Target, a glutaredoxin domain-containing protein from Actinomycetota: MAGEIVVYTRPGCPFCFMLRRGLRKRKIRFTEVNIWEDPAAAAAVRAVADGNETVPTVHVAGQWLVNPKAAKVAELAAA

Starting nanobody, numbered sequentially rather than by an antibody scheme: EVQLVESGGGVVQPGGSLRLSCVASRIISENSLMAWYRQTPGNQRDWLATIISNSKTDYADSVKGRFTVSRDNAKNTVYLQMNSLRPEDTALYYCRDHYYSYWGQGTLVTVSS

Modelled complex:
């Protein structure tokens, strides 16, 4: 399960902090990737966010979510 | 852990084409991030292409318009179609599964006149 949730972030991202907090409250394990250090990850985010490097962006259960709430991530992880 | 095996490399003349394959040891998740890189001796691996789905891809400027990444999830395979090859494309080519961050042995492409 943990390897199926990837959260794409960048340094200094307030929404990323809130998402991490929400996921931790729900005891959801995830892998975090800093898109500023990983050009392949930045490209993936651009591909799902209309060309923007919008973070947080999450891949879960085959779906990409741009700036999601933790509850939505939890819903898809449980499916 | 995922093991990735690249293939399809070879020797080709400038202007030629090759198609590389990357076969995963387990079923790759639909829409997961897969990427291609290349490396020349003494240098770091350079990112070339990212694929999420066949309609959601992106490329480094150096290969845009010449290379096309695609995937066939039923075969656990990602492809890199390389057209209009140049001598500077000579390199060892790698694919990568971003979740598990494993590197394969790579496949050698040599473009020589």
């Amino acid at each position: 399960m943990a390897g199926e949730i990837v959260v794409y972030t960048r340094p200094g991202c307030p929404f990323c902090f809130m998402l991490r907090r929400g996921l931790r409250k729900r005891k959801i394990r995830f892998t975090e990737v800093n898109i500023w250090e990983d050009p392949a990850a930045a490209a993936a985010v651009r591909a799902v966010a209309d060309g923007n490097e919008t973070v947080p962006t999450v891949h879960v259960a085959g779906q990409w979510l741009v700036n999601p709430k933790a509850a939505k991530v939890a819903e898809l992880a449980a499916a | 852990e995922v093991q990735l095996v690249e293939s399809g490399g070879g020797v080709v003349q400038p202007g030629g084409s090759l198609r590389l394959s990357c076969v995963a040891s387990r079923i790759i998740s639909e829409n997961s991030l897969m990427a291609w890189y290349r490396q020349t001796p003494g240098n770091q691996r350079d990112w070339l292409a990212t694929i999420i789905s066949n309609s959601k891809t992106d490329y480094a400027d150096s290969v845009k318009g010449r290379f096309t990444v695609s995937r066939d999830n039923a075969k656990n395979t990602v492809y890199l179609q390389m057209n209009s090859l140049r001598p500077e494309d000579t390199a060892l080519y790698y694919c990568r599964d971003h979740y598990y961050s494993y590197w394969g042995q790579g496949t050698l492409v040599t473009v020589s006149s």

The site combined an alanine-rich helix (Pro39 to Val48), strand residues including Val6, Tyr8, Val33, His59 and Trp64, and loop residues Glu4, Asp38 and Gly62. The nanobody met it with all three CDRs and framework Trp47. Every structure here was predicted, and every verdict on binding was computed from those structures, not measured.

The first mutant had isoleucine in place of Leu33 in the binder's CDR1, and it was predicted to bind far less favorably than the parent sequence. Leucine had nestled against the target's Tyr8, Ala40, Ala41, Ala44 and Trp64, whereas the mutant had no reliable docking position. Isoleucine is similarly hydrophobic, so its branching near the backbone may have been the problem.

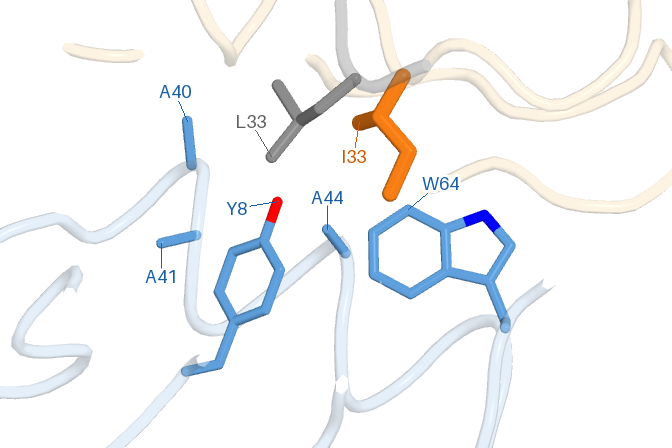
Isoleucine (orange) in place of Leu33 (gray), with target Tyr8, Ala40, Ala41, Ala44 and Trp64 in blue. Here and below, any dashes link polar atoms that lie close in one sampled model; the text follows the consensus of the predictions, so the two can differ.

With isoleucine in place of His98 in CDR3, the complex was predicted to form far more readily. Histidine had touched the target's Val33 and hydrogen-bonded to its Asp38; isoleucine kept only the Val33 contact. A well-fitting nonpolar group was apparently worth more than that bond, and this mutant became the parent sequence.

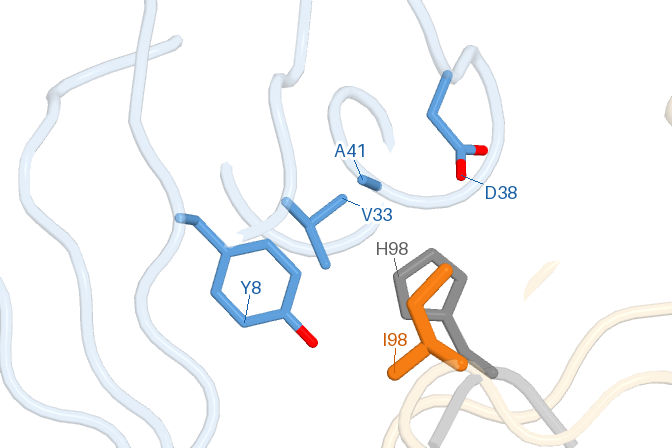
Isoleucine in place of His98, near target Val33 and Asp38.

Leucine in place of the new Ile98 seemed, in the model, to strongly disfavor complex formation. Isoleucine had rested on the target's Val33, but its isomer gave no convincing complex, suggesting that shape mattered as well as hydrophobicity.

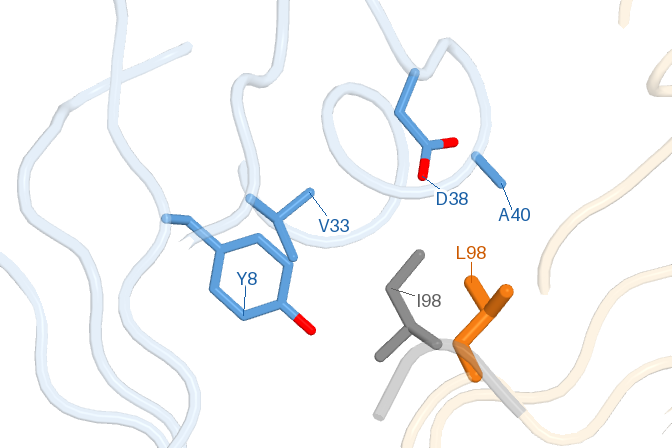
Leucine in place of Ile98, near target Tyr8 and Val33.

A mutant with asparagine in place of Leu33 and tyrosine in place of Ala35 was predicted to perform far worse than the parent sequence. No dependable binding mode emerged. The pair put an amide into leucine's hydrophobic patch and a large ring where alanine had just grazed the target's Ala40, and either could have been responsible.

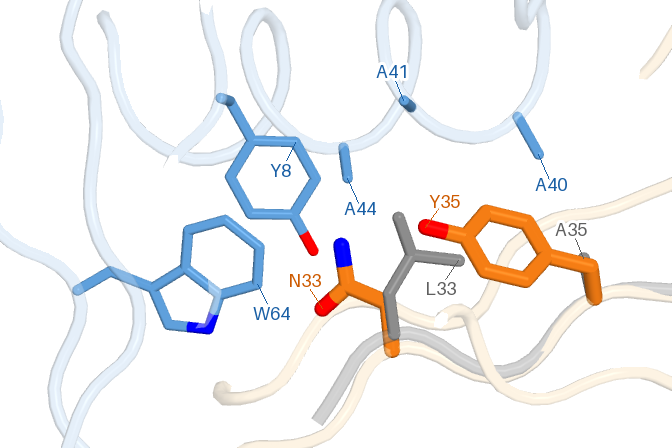
Asparagine in place of Leu33 and tyrosine in place of Ala35, overlaid on the earlier pose near target Tyr8, Ala40 and Trp64.

The mutant with glutamine in place of Asp58 in CDR2 was computed to bind more favorably, and it became the parent sequence. Both residues lay against the target's Ala43, but aspartate's salt bridge to Arg46 was gone. The contacts alone did not explain the gain, though a neutral amide may be easier to bury beside alanines than a charge.

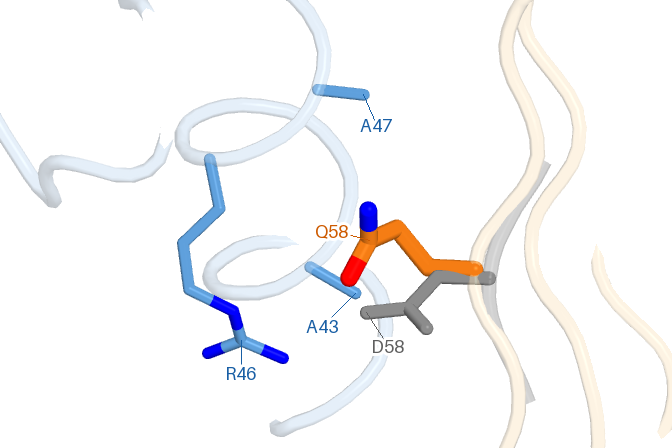
Glutamine in place of Asp58, beside target Ala43, Arg46 and Ala47.

Given leucine in place of Glu30 in CDR1, the binder was expected to form its complex much less readily. Glu30 had touched the target's Gly62 and made a backbone hydrogen bond to its His59, while the mutant could not be placed with confidence. Leucine has the same backbone groups, so the effect may have come through loop shape.

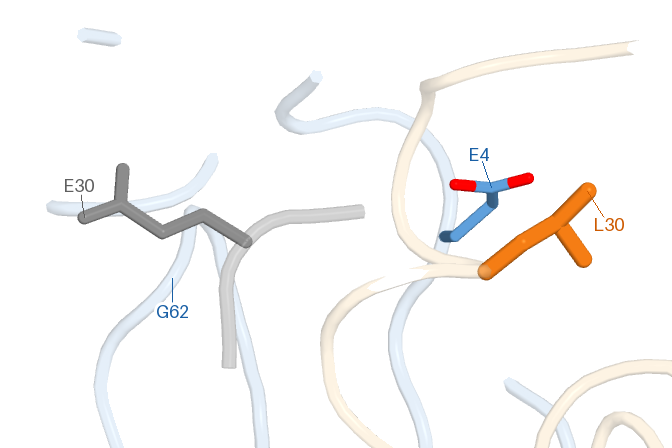
Leucine in place of Glu30, overlaid on the earlier pose near target Glu4 and Gly62.

Phenylalanine in place of Leu33 appeared to weigh heavily against the modelled complex. Leucine's contacts with the target's Tyr8, Trp64 and helix alanines gave way to an uncertain pose. Perhaps the ring lacked room in this parent sequence.

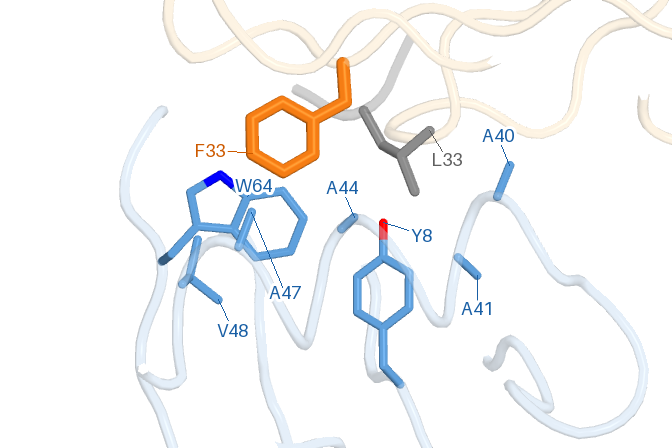
Phenylalanine in place of Leu33, among target Tyr8, Ala40, Ala44 and Trp64.

The form with leucine in place of Gln58 also performed far worse in the predictions, with no credible docking. Glutamine had leaned on the target's Ala43, which might seem to invite leucine. Taken with the aspartate result, this suggested a preference for a polar but uncharged side chain.

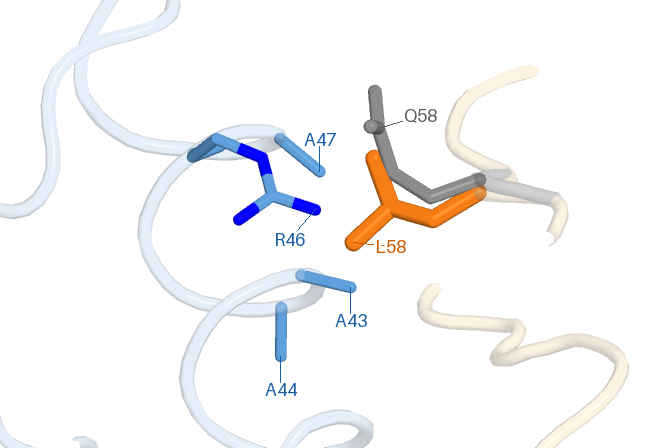
Leucine in place of Gln58, overlaid on the earlier pose by target Ala43, Arg46 and Ala47.

The mutant with asparagine in place of Ser32 in CDR1 was predicted to bind far less favorably. Serine had only brushed the target's His59, yet the substitution left the whole pose in doubt. That light contact explained little, although space may have been tight.

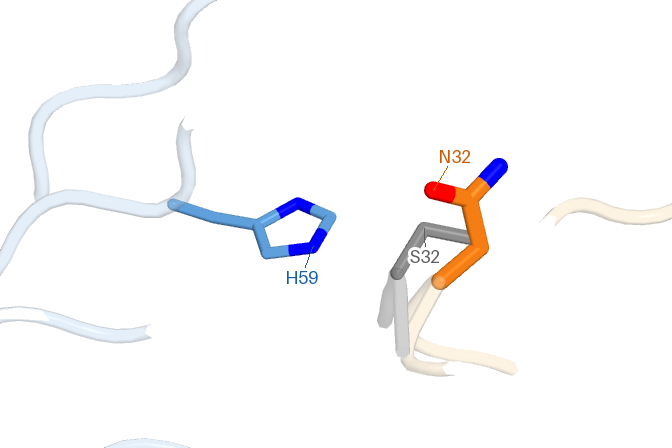
Asparagine in place of Ser32, next to target His59.

With glycine in place of Ser55 in CDR2 and lysine in place of Tyr100 in CDR3, the complex was predicted to form more readily, and both substitutions entered the parent sequence. Neither new residue held a steady contact; Ser55 had had none either, and Tyr100's hydrogen bond to the target's Glu4 disappeared.

Meanwhile, CDR1 changed its grip. The binder's Ser29, Glu30 and Asn31 lost hydrogen bonds to the target's Glu4, His59 and Gly62, respectively. The binder's Ser32 gained one to Tyr8 and settled against His59 and Trp64. The benefit was plausibly indirect, and neither substitution could be credited alone.

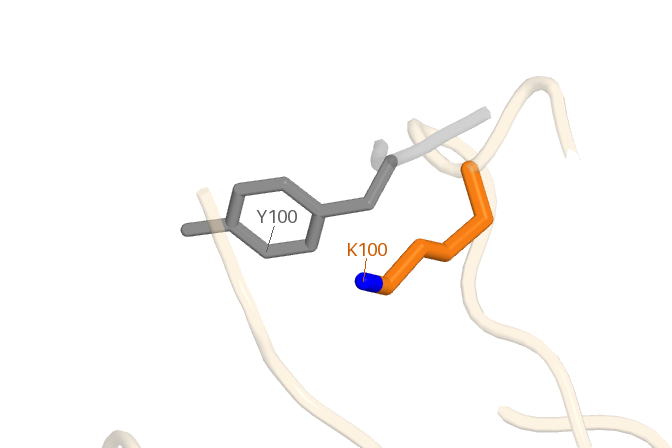
Lysine in place of Tyr100, with the old binder overlaid on the new pose and no target residue near enough to show.

Serine in place of Thr50 in CDR2 seemed to disfavor the predicted complex. Threonine had hydrogen-bonded to the backbone of the target's Ala40 and touched Ala44, while serine hardly reached Ala40. New hydrogen bonds elsewhere, to the target's Asp38 and Ala47, did not compensate. Threonine's methyl group probably supplied packing and held the hydroxyl in position.

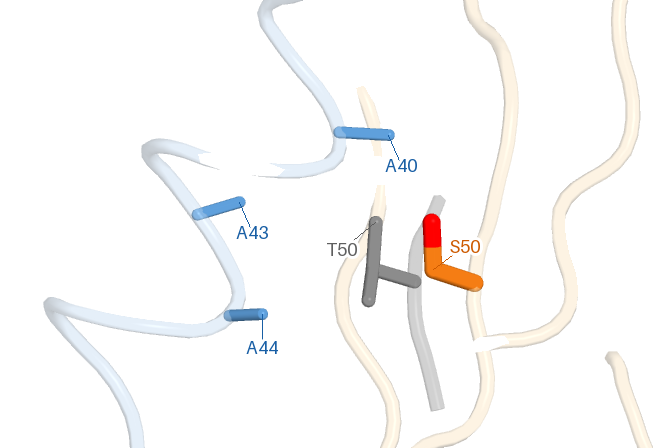
Serine in place of Thr50, facing target Ala40, Ala43 and Ala44.

A mutant with methionine in place of Thr50 and asparagine in place of Ile52 was computed to perform far worse and found no trustworthy pose. It lacked both the hydroxyl that had bonded to the target's Ala40 and the hydrocarbon that had covered Ala44 and Trp64. The two effects could not be separated.

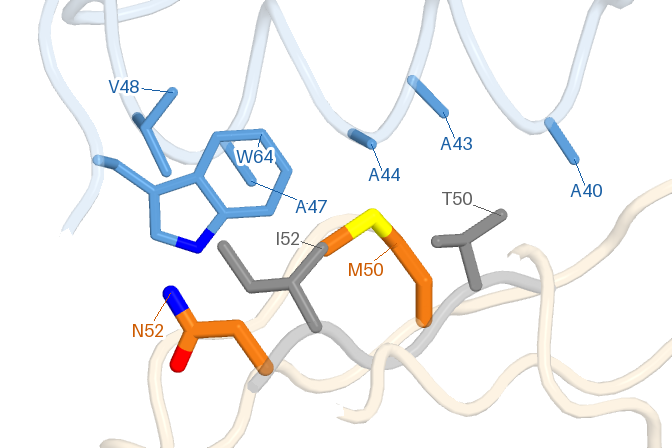
Methionine in place of Thr50 and asparagine in place of Ile52, near target Ala40, Ala44 and Trp64.

In the modelled complex, lysine in place of Ser53 in CDR2 made predicted binding much less favorable. Serine had hydrogen-bonded to the target's His59 and Trp64, and without it the docking became unreliable. A long, charged chain presumably could not reproduce those close-range bonds.

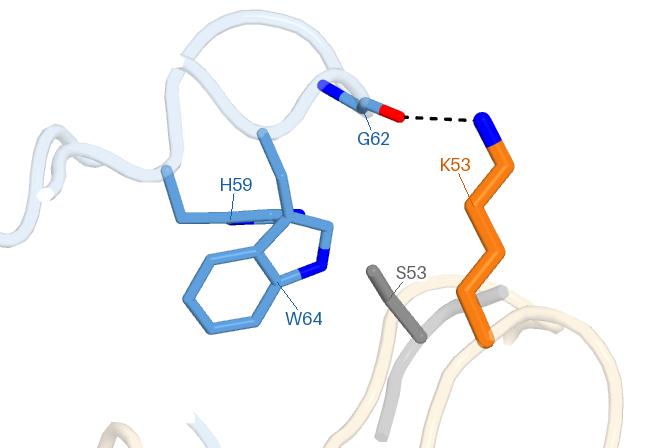
Lysine in place of Ser53, beside target His59, Gly62 and Trp64.

When phenylalanine in place of Leu33 was tried on the updated parent sequence, the complex was predicted to form about as readily as before, and leucine was kept. The ring retained leucine's contacts with the target's Ala40, Ala41 and Ala44 and added Tyr8. Elsewhere, the binder's Lys100 gained a salt bridge to the target's Glu37, but CDR3 lost packing on Val6 and Val33. The intervening substitutions at 55 and 100 had apparently made the ring tolerable.

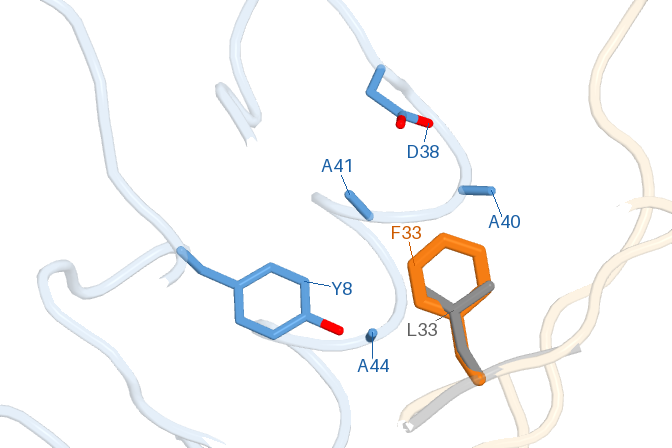
Phenylalanine in place of Leu33, against target Tyr8, Ala40, Ala41 and Ala44.

Glycine in place of Ser32, together with tryptophan in place of Lys56 in CDR2, seemed to disfavor complex formation in the model. Tryptophan kept lysine's contact with the target's Ala47 and added Val48. Glycine, however, lost the hydrogen bond to Tyr8 and only skimmed His59 and Trp64. That loss may have outweighed the extra packing, though neither substitution was tested alone.

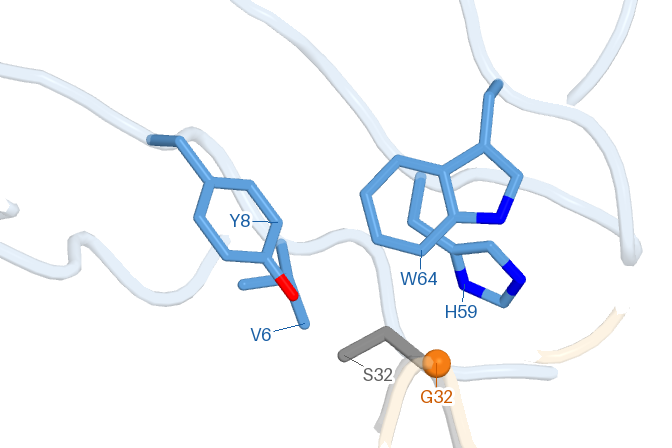
Glycine in place of Ser32, near target Tyr8, His59 and Trp64.

The form with alanine in place of Ser53 was predicted to perform far worse, with no well-defined complex. Alanine removed only the hydroxyl, so bulk could not be blamed. With the lysine result, this pointed to serine's hydrogen bonds to the target's His59 and Trp64 as the likely requirement.

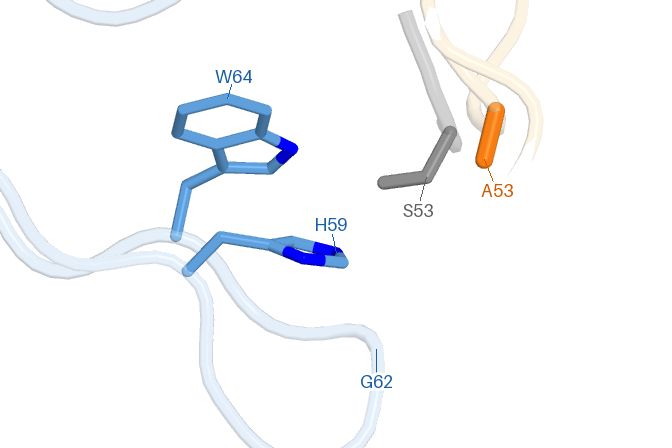
Alanine in place of Ser53, beside target His59 and Trp64.

The mutant with leucine in place of Asn31 in CDR1 was computed to bind less favorably. Asparagine had only lightly touched the target's His59, and leucine made no lasting contact. The binder's framework Tyr37 gained a hydrogen bond to the target's Asp38, so the contacts offered no clear explanation.

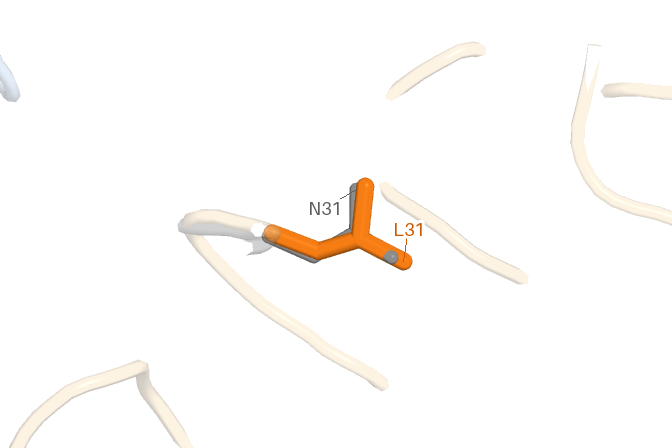
Leucine in place of Asn31, with no target residue near enough to show.

With arginine in place of Tyr99 in CDR3, the complex was expected to form less readily. Tyrosine had covered the target's Glu4 and Val6; arginine touched only Glu4 and made no salt bridge. The binder's Ile98 also lost Val6, and its Leu33 lost Ala41. The ring's nonpolar face probably served better than an opposite charge.

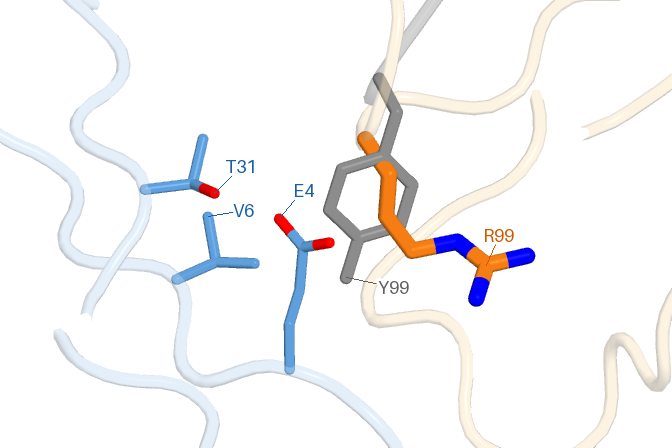
Arginine in place of Tyr99, near target Glu4, Val6 and Thr31.

The best design carried glycine in place of Ser55, glutamine in place of Asp58, isoleucine in place of His98 and lysine in place of Tyr100. It had a confidently modelled interface and was predicted to bind far better than the starting nanobody.

Final sequence: EVQLVESGGGVVQPGGSLRLSCVASRIISENSLMAWYRQTPGNQRDWLATIISNGKTQYADSVKGRFTVSRDNAKNTVYLQMNSLRPEDTALYYCRDIYKSYWGQGTLVTVSS

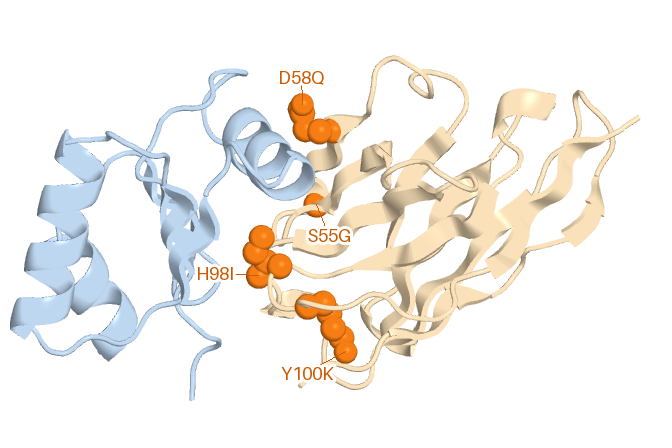
The final complex, with the target pale blue, the binder pale orange and the substituted side chains as orange spheres.

Overall, the predictions favored close-fitting nonpolar cover for this target's alanine-rich helix, supplied by the binder's Leu33, Tyr37, Trp47 and Ile52. Alongside them, Thr50 bonded to the Ala40 backbone, and neutral, polar Gln58 lay over Ala43 and Ala47. On the target's strands, the predictions favored small hydroxyl side chains at binder positions 32 and 53 for Tyr8, His59 and Trp64, isoleucine at 98 for Val6 and Val33, and tyrosine at 99 for Glu4 and Val6.

They argued against removing those hydroxyls or enlarging the serines, trimming Thr50, exchanging leucine and isoleucine at 33 or 98, and putting leucine at 30, 31 or 58. Phenylalanine at 33 was at best neutral, depending on the surrounding sequence. Polar contacts with the target's Glu4, Asp38 and Arg46 appeared dispensable, since each was given up in a mutant predicted to bind better.